Q: How does a nanobody grip a surface where greasy side chains lie among charged and polar ones, across strands, loops and helices? That is the problem posed by this YheE family protein from Bacillales.

The target sequence is: MLTNFNIEKILFKNQFSERYQFVLDVKGNEFKGLYHNGEITWFNPQPLNYLEEKHLDKVESNVHKKMKKHLVN

The starting nanobody is: ELQLVESGGGLVQAGGSLTVSCAASGFSISTTTMGWSRQAPGKERELVAMIYPDGRTDYADTVEGRFTISRDNAKNTLYLQMNSLKPEDTAMYYCVAFGKERSPTRLIRYAYWGQGTQVTVSG

In silico complex, binder last:
Amino acid sequence: MLTNFNIEKILFKNQFSERYQFVLDVKGNEFKGLYHNGEITWFNPQPLNYLEEKHLDKVESNVHKKMKKHLVN
Amino acid sequence: ELQLVESGGGLVQAGGSLTVSCAASGFSISTTTMGWSRQAPGKERELVAMIYPDGRTDYADTVEGRFTISRDNAKNTLYLQMNSLKPEDTAMYYCVAFGKERSPTRLIRYAYWGQGTQVTVSG
């Protein structure tokens, strides 16, 4: 479903708002966002402009899985 | 309608100080996580400061100790006080709101930016 998931950088490392900036591709579109404390925040362009809500649900589920795997390692 | 309007940018000498402002409308900054980002020529945007609804703040390493994010909830206005400015701080500075959008079934979180205000540090 999504491809090319990658963590580009860690923001505010060792601070309250430490966040992981990630990038991924879906259906030929690149999206970026932040992962913090189990929450995803999307940058522009917004995935809902390109994806149906149910498809975005699956994308977000995969982001959670990939982030959990990264953070455990 | 959500709007963020930055102002207060300008030309300043290295070592100087400048405060930029962001007037928000269409929502209350008191309950919204807010921040400042900047984009220098030829570089990607960098999120430099955050302020949470409870007043906690975080800063990027490149600006910590020199920049202070603050807000005036009564005026619905966000501020960034920049001290000890360096030529490397030259950038377009953007006010950022971390908003939510209601879809038919859930909330989706977004980062929303204004149009920016230019800060140029010479020397």

A: It needs to bury the greasy patches without leaving polar groups stranded. None of these binders has been made or assayed, so every structure and binding effect is a prediction. Numbering runs sequentially along each chain and follows no antibody scheme. Each mutant is built on the best design so far, called the template, and compared with it.

Q: Does R109P, in the binder's CDR3, push predicted affinity up or down?

A: Up, and this mutant becomes the template. The starting nanobody has no reliably modelled position on the target. Now P109 rests against target E39 and T41, and its backbone hydrogen-bonds to that of target W42. Proline restricts the backbone, which may hold this stretch in a shape suited to pairing with the target's strand.

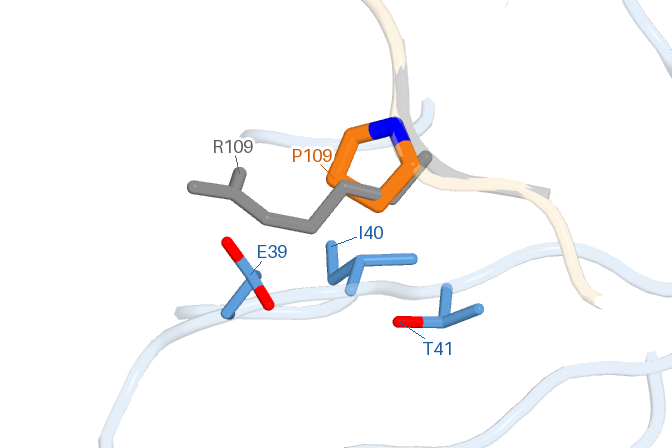
R109P beside target E39, I40 and T41, with the old side chain gray, the new one orange and target residues blue. Each close-up shows one of several predicted models, with close polar atoms joined by dashes; the text goes by what most predictions agree on, which may be fewer bonds.

Q: What would you expect from Y110F, next door in CDR3?

A: Expect roughly unchanged binding, so the template keeps tyrosine. Y110 contacts target W42, F43, N44 and Q46 and hydrogen-bonds to N44. Phenylalanine, lacking the hydroxyl, retains only the W42 and Q46 contacts, while binder F98 picks up target T41. The hydrogen bond seems dispensable, or its loss is offset.

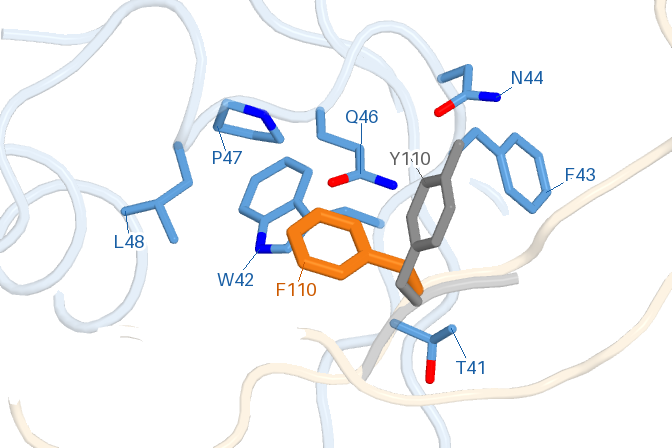
Y110F with target residues including T41, W42, F43, N44 and Q46.

Q: Consider E101V in CDR3. Does it raise, lower or preserve predicted binding?

A: Preserves it, and the template stands. E101 touches and hydrogen-bonds to target Q46, whereas valine finds no lasting partner; binder P109 gains contact with target I40. Glutamate apparently contributes little here overall.

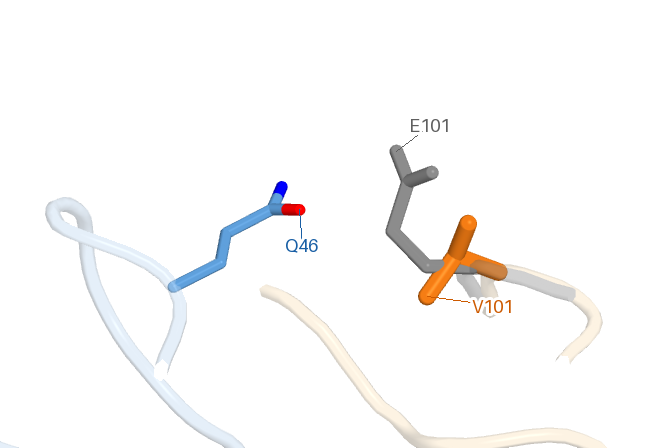
E101V next to target Q46.

Q: Tell me whether P109Y leaves modelled binding better or worse than the template's.

A: Worse, so proline stays. Where P109 sits against target E39 and T41 and pairs with the W42 backbone, tyrosine leaves the nanobody without a dependable placement. Arginine has the same problem, which suggests that this position needs proline's compactness, its rigidity or both.

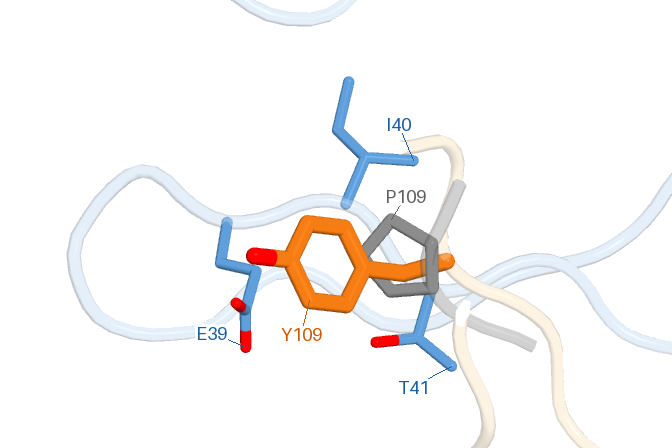
P109Y beside target E39, I40 and T41.

Q: Predict the direction in which S28T, in CDR1, shifts affinity.

A: Neither direction; predicted affinity is about the same, and the change is dropped. Neither serine nor threonine engages the target consistently. Binder S103 loses contact with target L48, at no evident cost.

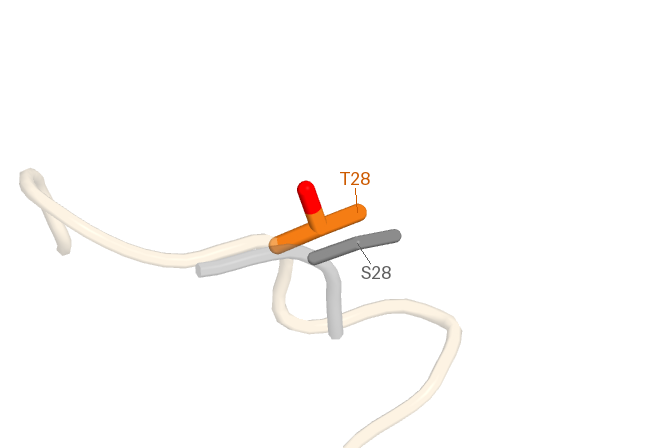
S28T, with no target residue near enough to draw.

Q: In what direction, if any, would Y52D in CDR2 move computed binding?

A: Upward, making this the new template. Y52 lies against target F16 and S17 and hydrogen-bonds to S17 and R19, while aspartate only grazes F16. However, binder M50 now reaches target S17, and binder D58 hydrogen-bonds to the backbone of target F16. Removing the ring may let its neighbours settle more closely against this loop. A residue with many contacts is not necessarily the best choice.

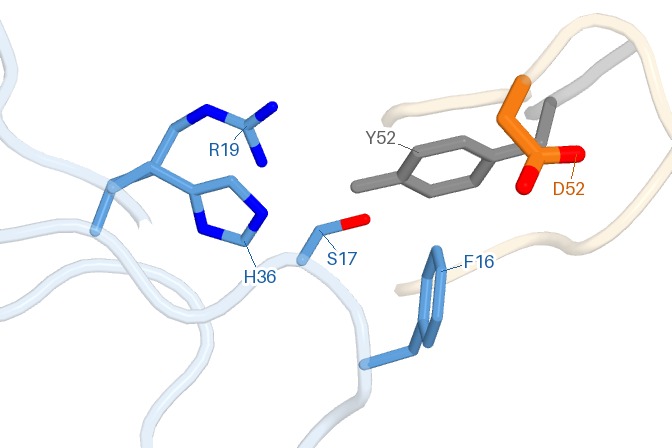
Y52D among target F16, S17, R19 and H36.

Q: Would Y112G, in CDR3, push predicted affinity up or down?

A: Down, by a lot, so Y112 stays. The tyrosine only brushes target Q46, and glycine makes no stable contact. Yet the nanobody shifts on the target: binder S103 and T105 lose their hydrogen bonds to target E53, and T105 stops resting against it. The tyrosine may support the shape of CDR3, which flexible glycine would loosen.

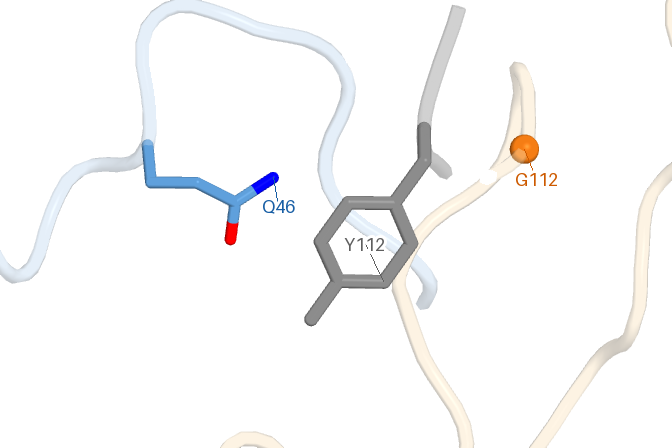
Y112G near target Q46.

Q: What would you expect if G99L were applied to CDR3?

A: Expect stronger binding, probably, and the template takes on leucine. Neither residue holds a contact with the target, but binder S103 now nestles against target L48 and E53. Leucine might steady the loop from within, though the contacts alone don't establish the cause.

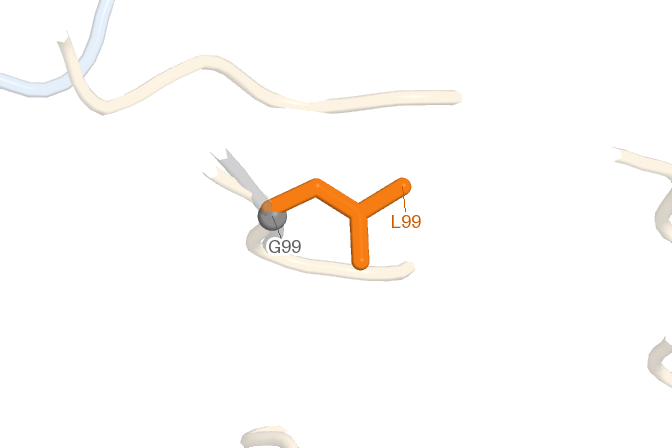
G99L, with no target residue within drawing range.

Q: Consider I108T, also in CDR3. Does it raise, lower or preserve modelled binding?

A: Lowers it sharply, and isoleucine is retained. I108 presses against target L48, while threonine merely skims target W42. Binder R106 gains contact with target L56, but binder S103 no longer packs against target L48 and E53, and binder T105 loses its backbone hydrogen bond to E53. A smaller, polar side chain probably covers this greasy patch poorly, unsettling the adjoining loop.

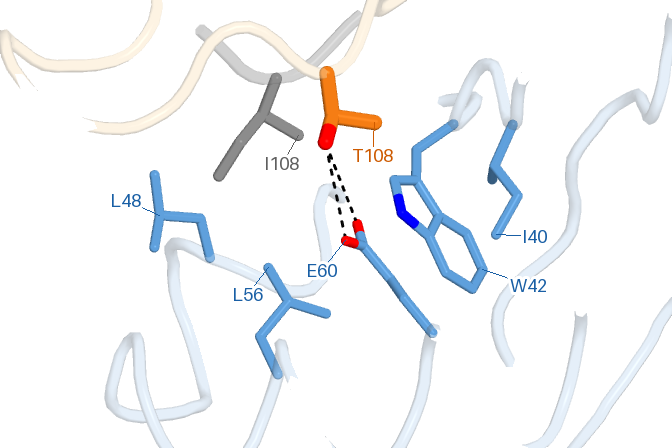
I108T among target I40, W42, L48, L56 and E60.

Q: Tell me whether R106G in CDR3 leaves predicted binding better or worse.

A: Far worse, so the template is unchanged. R106 forms salt bridges with D57 and E60 on a target helix, and glycine has nothing to reach them with. Binder S103 and T105 lose the same contacts as in I108T. A new salt bridge between binder K100 and target E39 evidently cannot compensate.

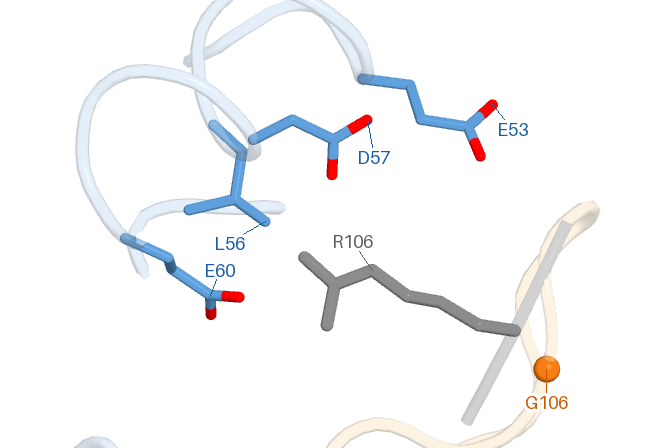
R106G facing target E53, L56, D57 and E60.

Q: Predict which way R106Y shifts affinity.

A: Downward; predicted affinity drops steeply, and arginine stays. Tyrosine lies against target E53 and D57 and hydrogen-bonds to D57, but the salt bridges disappear, as does the contact between binder S103 and target L48. With both a tiny and a large neutral residue faring badly, positive charge is probably what this acidic patch rewards.

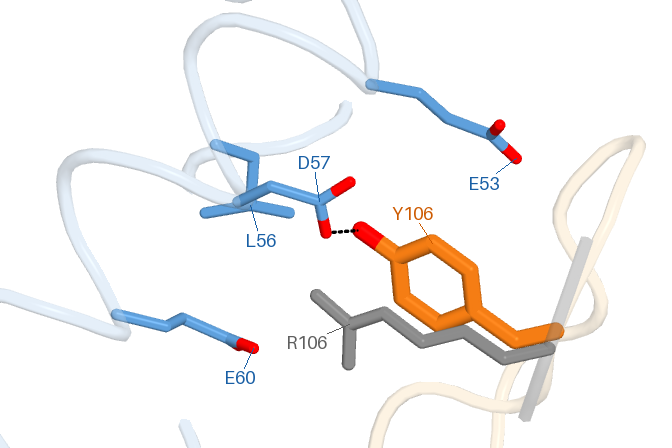
R106Y facing target E53, L56, D57 and E60.

Q: In what direction, if any, would S103T in CDR3 move computed binding?

A: It stays about level, and the template keeps serine. Both residues touch target L48 and E53 and hydrogen-bond to E53, consistent with their similar chemistry. Binder E101 gains contact with L48, while target E53 loses its contact with binder P104 and its bond to the binder's T105 backbone. That backbone bond is therefore unlikely to explain the earlier large drops by itself.

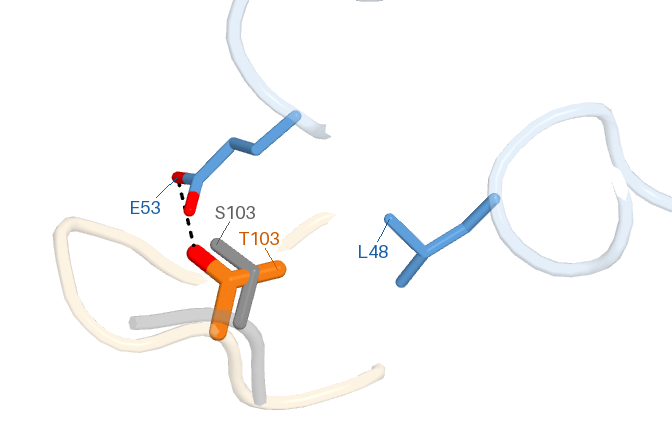
S103T beside target L48 and E53.

Q: What is your view of Y110I: does predicted affinity go up or down?

A: Neither, it seems, so tyrosine remains. In this template Y110 leans only on target Q46, and isoleucine does likewise, though binder S103 loses its packing against target E53. Together with Y110F, this suggests that neither the hydroxyl nor the ring is essential.

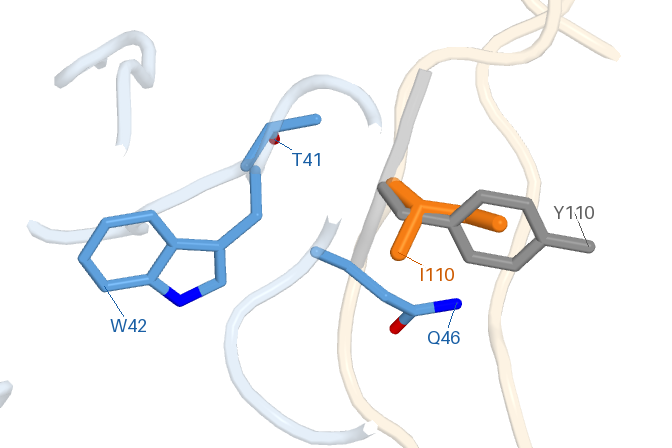
Y110I near target T41, W42 and Q46.

Q: What would you expect from E101R?

A: Expect stronger binding, probably; this mutant becomes the template. E101 by now makes only glancing contact with target Q46 and L48. Arginine hydrogen-bonds to target Q46 and N49 and lies along L48, although binder S103 gives up its own L48 contact. Since valine brings no gain here, the benefit plausibly comes from arginine's reach and hydrogen-bond donors more than from removing a negative charge.

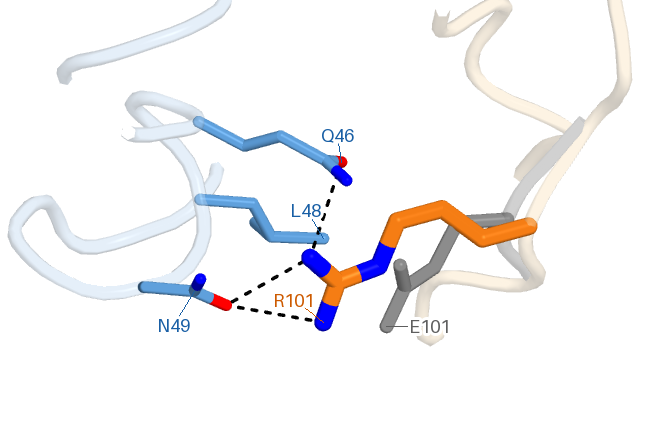
E101R alongside target Q46, L48 and N49.

Q: Consider T33A in CDR1. Does it raise, lower or preserve modelled binding?

A: Preserves it, and the change is not carried forward. T33 scarcely reaches target R19, and alanine has no persistent contact, so there appears to be little to lose.

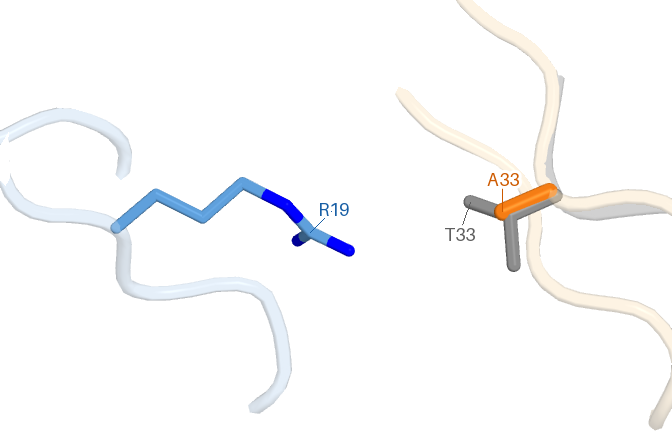
T33A near target R19.

Q: Tell me whether D58L, in CDR2, leaves predicted binding better or worse.

A: Worse, so aspartate stays. D58 fits against target F12, Q15 and S17, hydrogen-bonding to the backbone of F16 and S17 and to the S17 side chain. Leucine touches all of these residues but makes none of the bonds. Greasy contact seems a poor substitute when the loop's polar groups need a partner.

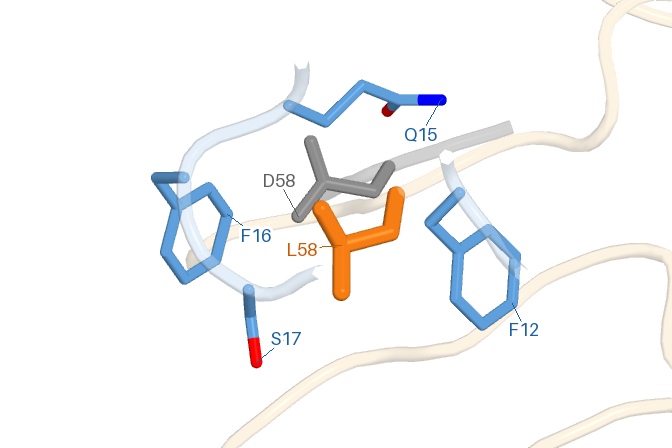
D58L against target F12, Q15, F16 and S17.

Q: Predict the direction in which D58W shifts affinity.

A: Downward; affinity is expected to drop, and the template holds. Tryptophan covers target F12, Q15, F16 and S17, as leucine does, and likewise loses aspartate's hydrogen bonds. Both results point to a need for a small hydrogen-bond acceptor.

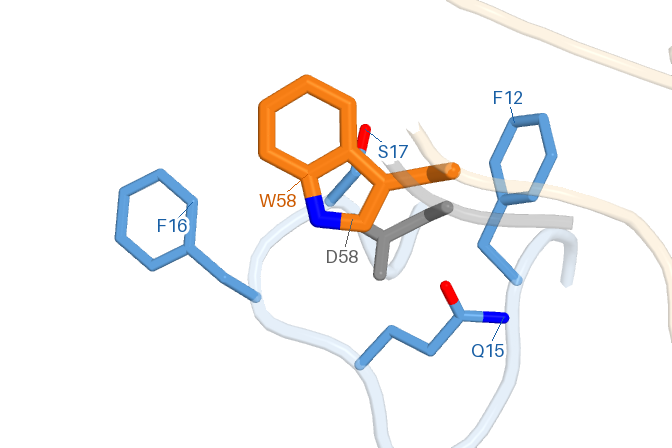
D58W against target F12, Q15, F16 and S17.

Q: Which design comes out best overall?

A: The one carrying Y52D/G99L/E101R/R109P. It is predicted to bind far better than the starting nanobody, with a confidently modelled interface.

Its sequence is: ELQLVESGGGLVQAGGSLTVSCAASGFSISTTTMGWSRQAPGKERELVAMIDPDGRTDYADTVEGRFTISRDNAKNTLYLQMNSLKPEDTAMYYCVAFLKRRSPTRLIPYAYWGQGTQVTVSG

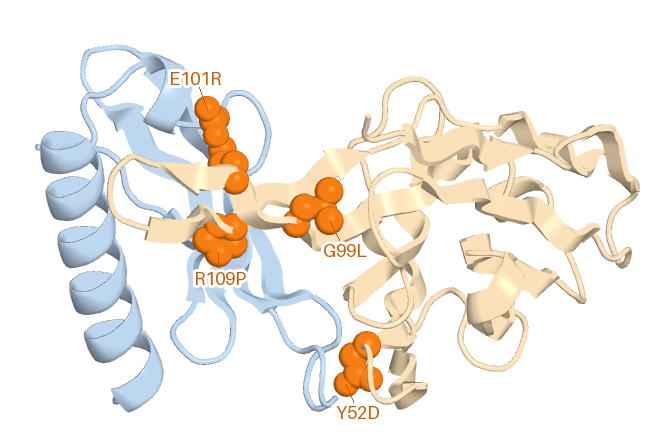
The whole final complex, with the target pale blue, the binder pale orange and the side chains of Y52D/G99L/E101R/R109P as orange spheres.

Q: What does this target want from a binder?

A: The predictions favor an interface led by CDR3. That means proline at 109 against the target strand ending in W42, hydrophobic isoleucine at 108 on target L48, positive arginine at 106 for target D57 and E60, and a long hydrogen-bond donor at 101 for target Q46 and N49. Small hydroxyl-bearing residues at binder 103 and 105 bond to target E53. In CDR2, they favor aspartate at 58 to bond with the target's F16 and S17, and aspartate over tyrosine at 52. Binder L99 and Y112 also matter despite little direct contact, perhaps by shaping CDR3.

Binder positions 28, 33 and 110 tolerate the changes tried. The predictions argue against arginine or tyrosine at 109, a small polar residue at 108, losing the charge at 106, glycine at 112, and trading the hydrogen bonds at 58 for hydrophobic bulk.